Engineer: The target is the uncharacterized protein UNCMA_09870 from Methanocella arvoryzae: MKEEEIIDAVYQAVVDHIYSVVPAKRIADLDISIGIEGRDLTIDITLVTDRTQEIDQKTIEEAIKVATEKADELMAKND

The starting design is a 69-residue minibinder: SLYNVLYPPPPPYVVYVPYFLGEEESEEEEELERLVRQMNRAETEEEFRRLYRRFKALREEVKRARRRR

Structure prediction before any mutation:
Amino acid sequence: MKEEEIIDAVYQAVVDHIYSVVPAKRIADLDISIGIEGRDLTIDITLVTDRTQEIDQKTIEEAIKVATEKADELMAKND
Amino acid sequence: SLYNVLYPPPPPYVVYVPYFLGEEESEEEEELERLVRQMNRAETEEEFRRLYRRFKALREEVKRARRRR
């Protein structure tokens, strides 16, 4: 599986998780940057909501956990 | 509306979560975190938008630096 296909799968996993826990109506901007450097995954998530409400940072960290597990799985298959 | 002139809505809320392996946080990454705190304390949409532009610009510089190192 190509690096680009892995990045796209990871991106979709992050998006799916965030929309499963944050209503789309509240999301003003969602910027996800994903890179693979060698075998190391970098993820950078910025979420902007349209009102002042507490969004637990751990919720976003869980999305990253899901995404890194997906990436590890996909990269292991390519080995 | 006149209501929004007298009682403007609160600015947006920002959550920023970087993930990278094993690196000590740089001064630029510390500034990104300061900007997030400032954005979440912004009292006007104009203040928020100014801070968000700075945040995005600095975030791009950090991403470029990571790719070169």
């Amino acid at each position: 599986m190509k690096e680009e296909e892995i990045i796209d799968a990871v991106y979709q996993a992050v998006v799916d998780h965030i929309y499963s826990v944050v209503p789309a109506k509240r999301i003003a901007d969602l910027d996800i940057s994903i890179g693979i450097e060698g075998r190391d995954l970098t993820i950078d998530i910025t979420l902007v909501t349209d009102r002042t409400q507490e969004i637990d940072q751990k919720t976003i960290e869980e999305a990253i956990k899901v995404a890194t597990e997906k990436a590890d799985e996909l990269m292991a298959k390519n080995d | 509306s006149l209501y929004n002139v007298l009682y403007p809505p609160p600015p947006p809320y920002v959550v920023y979560v970087p993930y990278f392996l094993g690196e000590e946080e740089s001064e630029e990454e510390e500034e990104l975190e300061r900007l997030v705190r400032q954005m979440n304390r912004a009292e006007t949409e104009e203040e928020f938008r100014r801070l968000y532009r700075r945040f995005k610009a600095l975030r791009e510089e950090v991403k470029r630096a990571r790719r070169r190192r």

Where do they meet?

Analyst: All structures and outcomes here are computed, not measured. The binder's strand pairs with target residues I43 to T49. Binder V17 and Y19 reach the target helix around I64, while the binder's third helix lies across target D29, D31, S33 and D44, a largely acidic surface.

Engineer: How does Y13G/Y52F/E61K fare?

Analyst: Binder Y13 pairs with the backbone of target T49, binder Y52 hydrogen-bonds to target D29 and touches V48, and binder E61 has no steady partner. The mutant underperforms badly in silico and is dropped. No reliable pose emerges. Glycine may loosen the strand and phenylalanine lacks the bonding hydroxyl, but their effects cannot be separated.

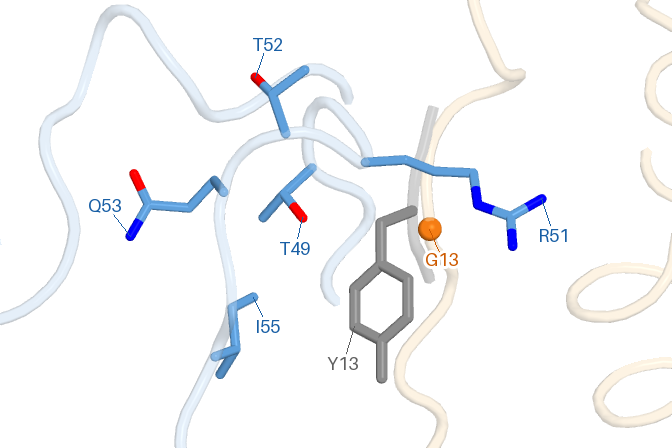
Y13G near target T49, R51 and I55, with the old side chain gray, the new one orange and target residues blue. Here and below, any dashes link polar atoms that lie close in one sampled model; the text goes by what most predictions agree on, which may be fewer bonds.

Engineer: What about P10D/Y16F/L21Y?

Analyst: Binder P10 grazes target T52, Y16 hydrogen-bonds to target D44, and L21 rests on target D40. The prediction is about level, so the start stays. D10 meets target R51, F16 covers target D44 and T46, and Y21 pairs with target L41. Binder R59 loses its salt bridge to target D44, perhaps offsetting those gains.

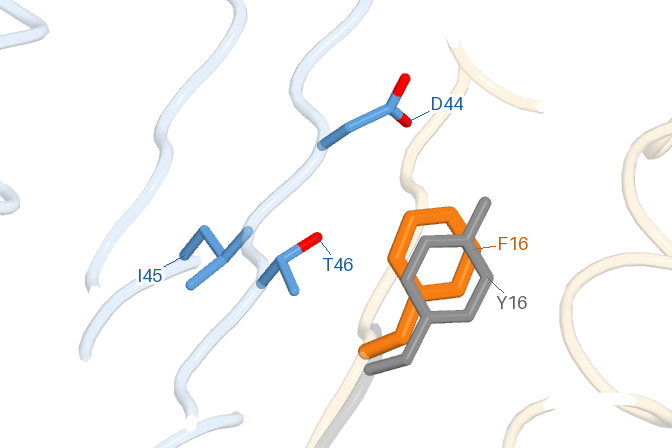
Y16F beside target D44, I45 and T46.

Engineer: And Y16V alone, replacing that tyrosine on target D44?

Analyst: It is expected to hurt and is set aside. Valine touches target T46 instead, and binder V17 loses its backbone bond to target I45. The shorter side chain probably leaves D44 less well covered.

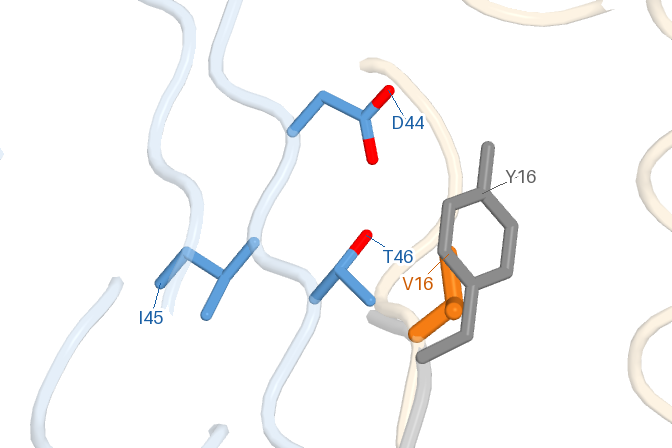
Y16V with target D44, I45 and T46.

Engineer: What does Y16N/T44S/R49E do?

Analyst: Of these binder residues, only Y16 has a steady partner, target D44. This mutant underperforms the start in silico and is discarded. It has no dependable pose. Asparagine's poor fit to strands could contribute.

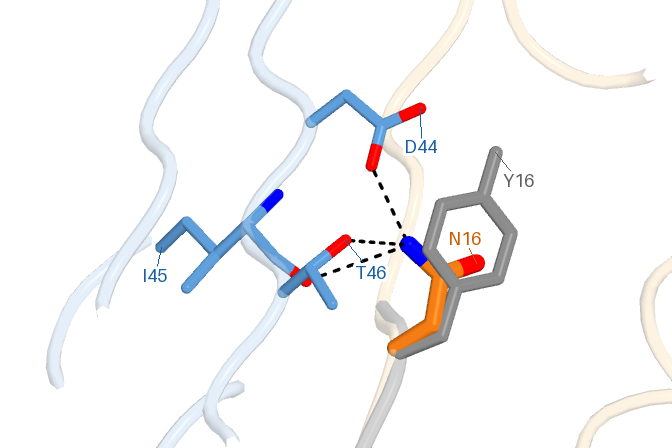
Y16N near target D44, I45 and T46.

Engineer: And Y16P/V17L/Y19L?

Analyst: Alongside binder Y16's contact with target D44, V17 and Y19 pair with target I45 and I43 and lean on its helix. The edits are expected to hurt and are not kept. The pose changes, with P16 brushing target D40 and neither leucine engaged. Proline plausibly distorts the pairing strand.

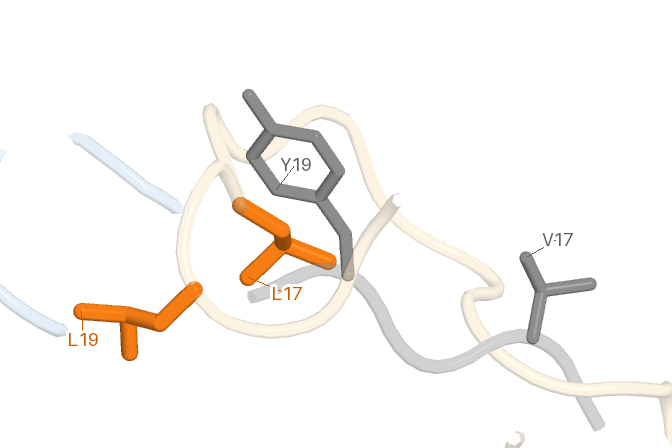
V17L and Y19L, with the old binder laid onto the new pose.

Engineer: How about Y16V/F20K/K63R?

Analyst: Binder Y16, F20 and K63 touch target D44, T42 and S33, respectively. The mutant outperforms the start in silico and becomes the best design so far. V16 meets target T46, K20 skims target L41 and I43, and R63 forms salt bridges with target D31 and D44. Since Y16V alone is unfavorable, the other edits presumably compensate, perhaps through arginine's broad charged group spanning both acids.

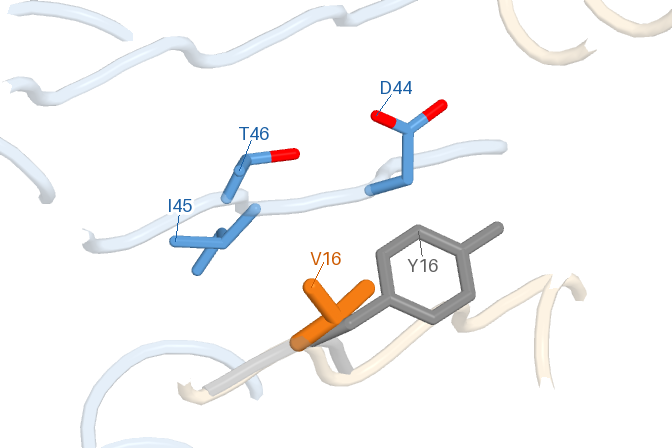
Y16V alongside target D44, I45 and T46.

Engineer: From there, what about P11L/L21R/E25L?

Analyst: Binder P11 grazes target R51, L21 now only brushes target D40 and L41, and E25 has no steady contact. Together the edits are expected to help, and all carry forward. L11 makes a backbone bond with target R51, while R21 pairs with target L41 and forms a salt bridge with target D72. Leucine offers a backbone NH that proline lacks, and longer pairing at both ends of the strand may explain the gain.

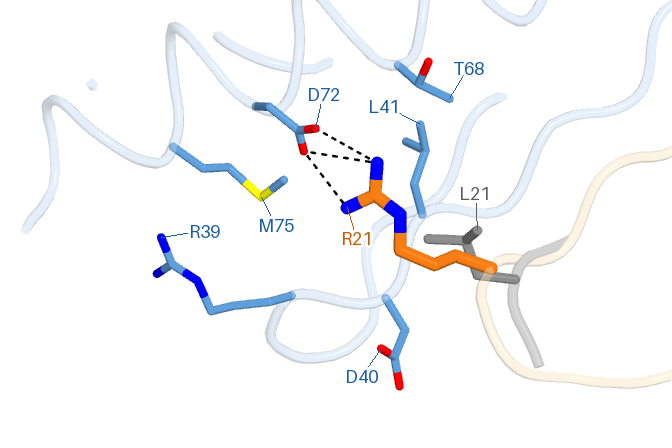
L21R among target D40, L41, T68 and D72.

Engineer: What happens with N40D/R63I/R67N?

Analyst: Binder N40's backbone bonds to target R51, R63 bridges target D31 and D44, and R67 just reaches target E37. In silico, this severely underperforms the best design so far, which stays. There is no trustworthy pose, but removing positive charges and adding an acid probably suits this acidic target poorly.

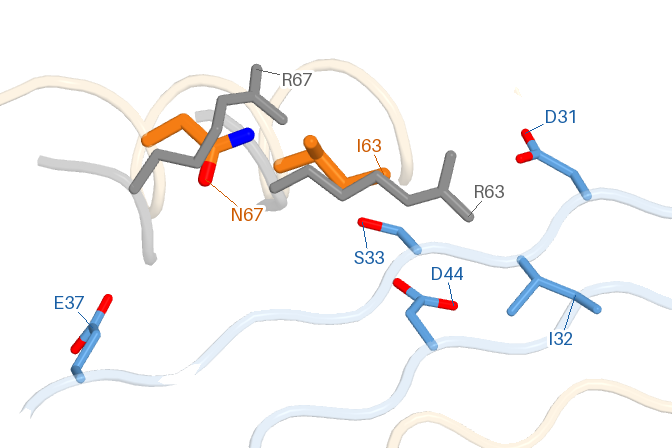
R63I and R67N near target D31, S33, E37 and D44.

Engineer: And P12H/R21T/N40Q?

Analyst: The backbones of binder P12 and N40 bond to target R51, and R21 holds target L41 and D72. The combination is expected to hurt and is dropped. H12 finds target V48 and T49, but T21 and Q40 lack steady partners. Both ends of the interface seem to loosen.

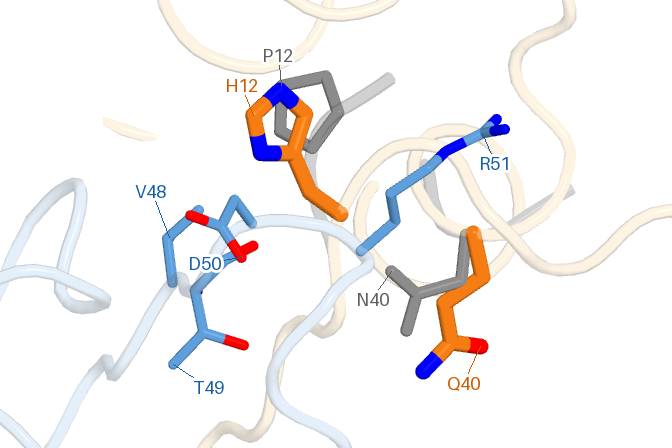
P12H and N40Q with target V48, T49, D50 and R51.

Engineer: How does V15I/Y19V/R63H compare?

Analyst: Binder V15 pairs with target L47 and touches Q57 and I60. Binder Y19 nestles among target L41, I43, I64 and T68, and R63 bridges the target's acids. The mutant underperforms by a wide margin in silico and is discarded. With no reliable pose, I can only suspect lost bulk at 19 and lost charge at 63.

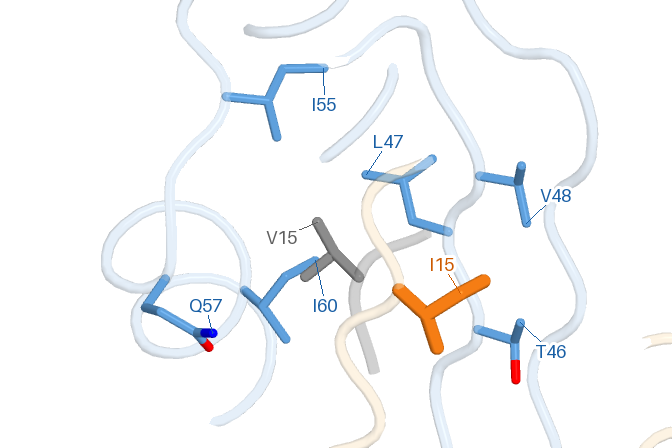
V15I near target L47, I55, Q57 and I60.

Engineer: What about Y19M alone, replacing the ring between the target's strand and helix?

Analyst: Little change is expected, and tyrosine stays. Methionine keeps the backbone bond to target I43 but lies along target T42 to D44, away from the helix. The ring therefore appears replaceable when pairing survives.

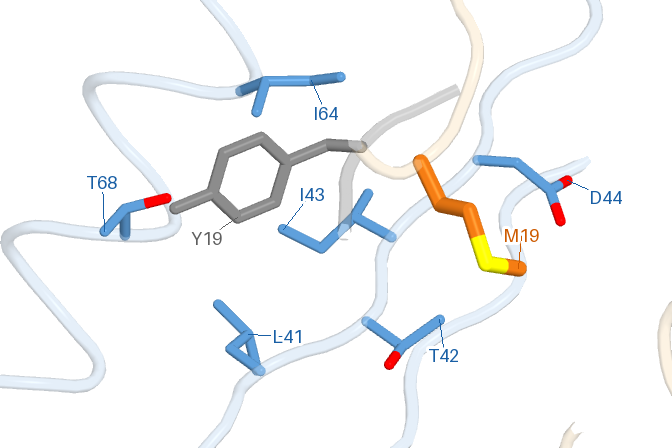
Y19M among target L41, I43, D44, I64 and T68.

Engineer: And Y7N/E33M/R68A?

Analyst: None of these binder residues steadily touches the target. The mutant outperforms the best design so far in silico and replaces it. The new residues make no steady contact either, although binder Y13 gains target D50 and V17 gains target Q57. Any effect seems indirect, and the contacts do not really explain it.

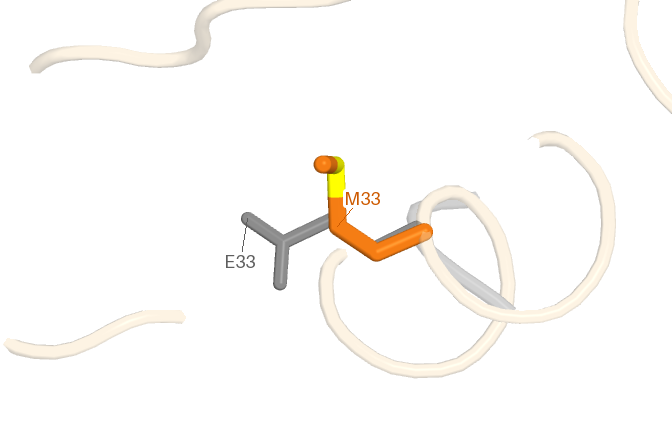
E33M, with no target residue close enough to draw.

Engineer: What does P18W do?

Analyst: Binder P18 lightly brushes target I43 and D44. The edit is expected to hurt slightly and is left out. Tryptophan rests on target D44, but binder Y13, V15 and V17 lose packing against target D50, I55 and Q57. Its bulk may nudge the strand.

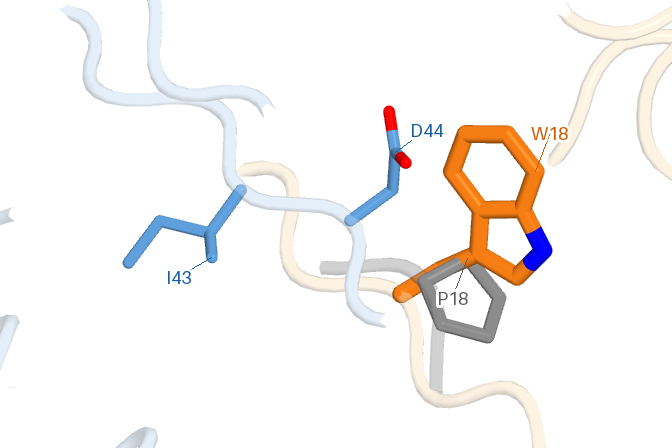
P18W beside target I43 and D44.

Engineer: How about Y13G/V17P/P18K?

Analyst: Binder Y13 lies against target D50, R51 and E54, V17 pairs with target I45 and touches the helix, and P18 skims the target strand. This mutant underperforms heavily in silico and is dropped. G13 keeps only its backbone bond to target T49, and K18 grazes target I64. P17 still packs but loses the bond to target I45. Proline's missing NH is a likely contributor, though it is not isolated.

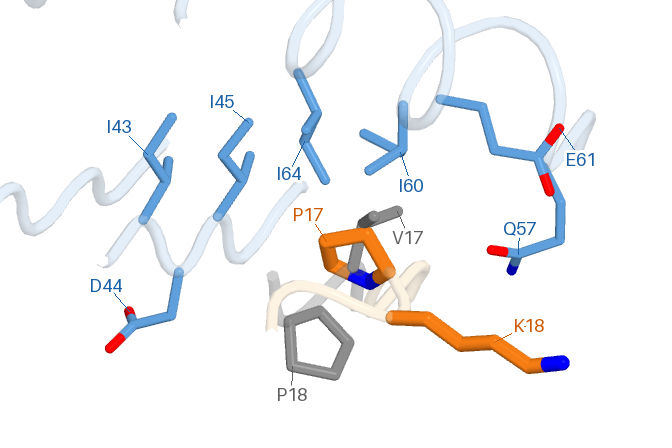
V17P and P18K near target D44, I45, I60 and I64.

Engineer: And P12K, where the binder's backbone bonds to target R51?

Analyst: It comes out about even in silico, so proline remains. Lysine touches target A28 and V48, while binder P10 loses its packing and L11 its bond to target R51. The gains and losses may cancel.

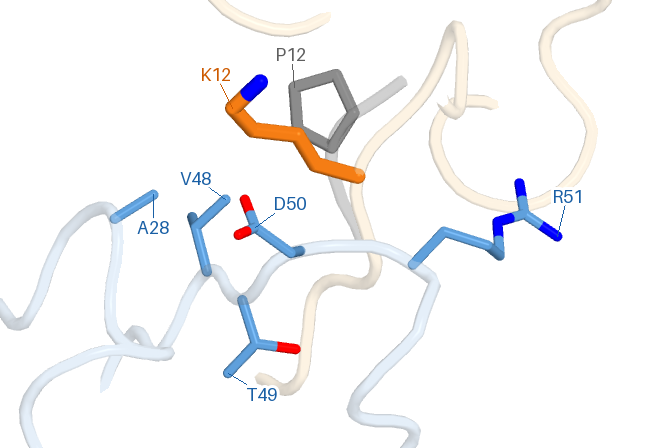
P12K with target A28, V48 and R51.

Engineer: What about P9N/E30L/T44S?

Analyst: These binder positions have no steady target partners. The prediction hardly moves, and the edits are not kept. The replacements also stay unengaged, which probably explains it.

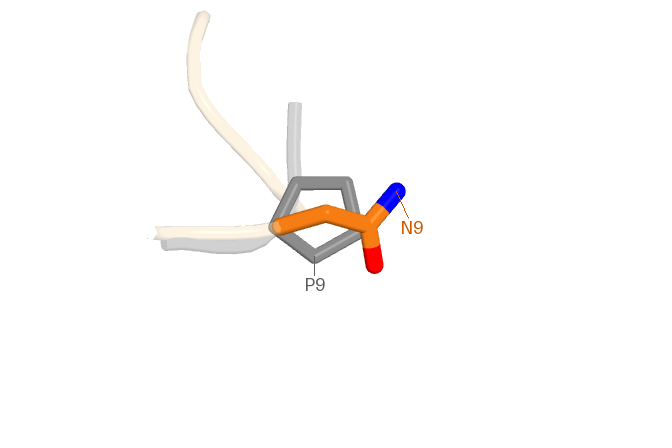
P9N, with no target residue near enough to show.

Engineer: How does P18I fare, replacing the proline that brushes target I43 and D44?

Analyst: It is expected to help slightly and carries forward. Isoleucine settles against target D44, as does binder R66. A beta-branched residue favors strands and may fit here more easily than tryptophan.

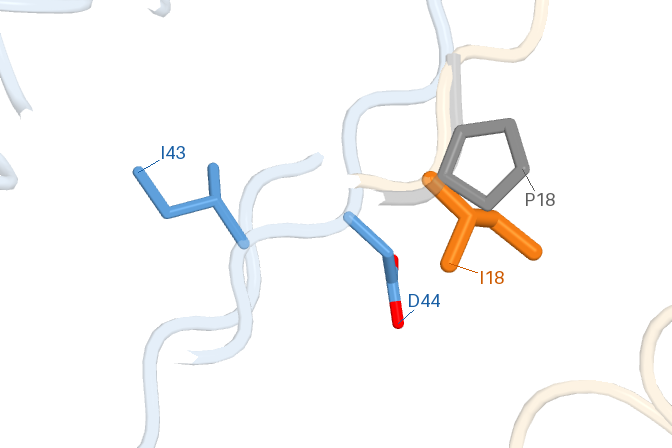
P18I beside target I43 and D44.

Engineer: And N40Y?

Analyst: Binder N40 bonds through its backbone to target R51. The mutant underperforms sharply in silico, so asparagine stays. Tyrosine has no steady contact, binder L11 loses its bond to R51, and P10 shifts off target D50 and T52. Glutamine also loses this position's contact, suggesting that asparagine supports a particular backbone shape.

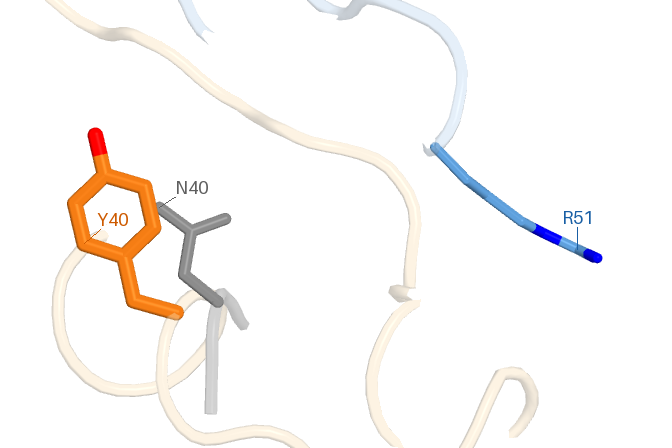
N40Y near target R51.

Engineer: Which design is best overall?

Analyst: The one carrying Y7N/P11L/Y16V/P18I/F20K/L21R/E25L/E33M/K63R/R68A. It far outperforms the start in silico, with a confidently predicted interface: SLYNVLNPPPLPYVVVVIYKRGEELSEEEEELMRLVRQMNRAETEEEFRRLYRRFKALREEVRRARRAR

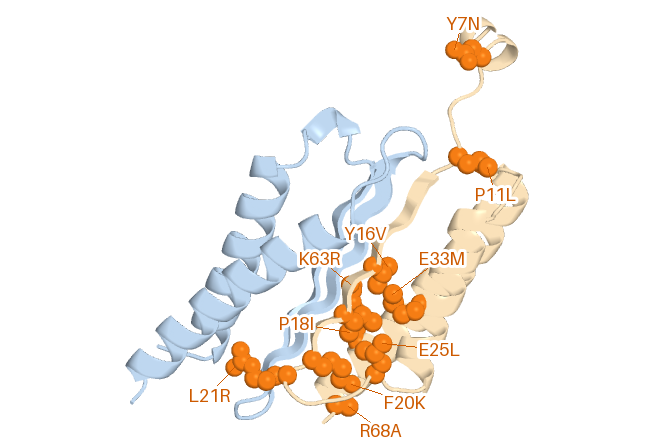
The final complex, with the target pale blue, the binder pale orange and side chains that differ from the start as orange spheres.

Engineer: What does this target want from a binder?

Analyst: The predictions favor backbone pairing from binder L11 to R21, along target R51 to L41. Valines suit binder positions 15 and 17, isoleucine has a small edge at 18, and tyrosine or methionine serves at 19. Valine at 16 is unfavorable alone but accepted alongside F20K/K63R.

They also favor arginines facing acids: binder R21 at target D72, and binder R59, R63 and R66 around target D31 and D44, though none is isolated by a single edit. Near target R51, they favor keeping binder Y13 and N40.

They disfavor tyrosine at binder 40 and, mildly, tryptophan at 18. Judging from combined edits, they also argue against glycine at 13, proline at 16 or 17, and removing the positive charge at 21 or 63.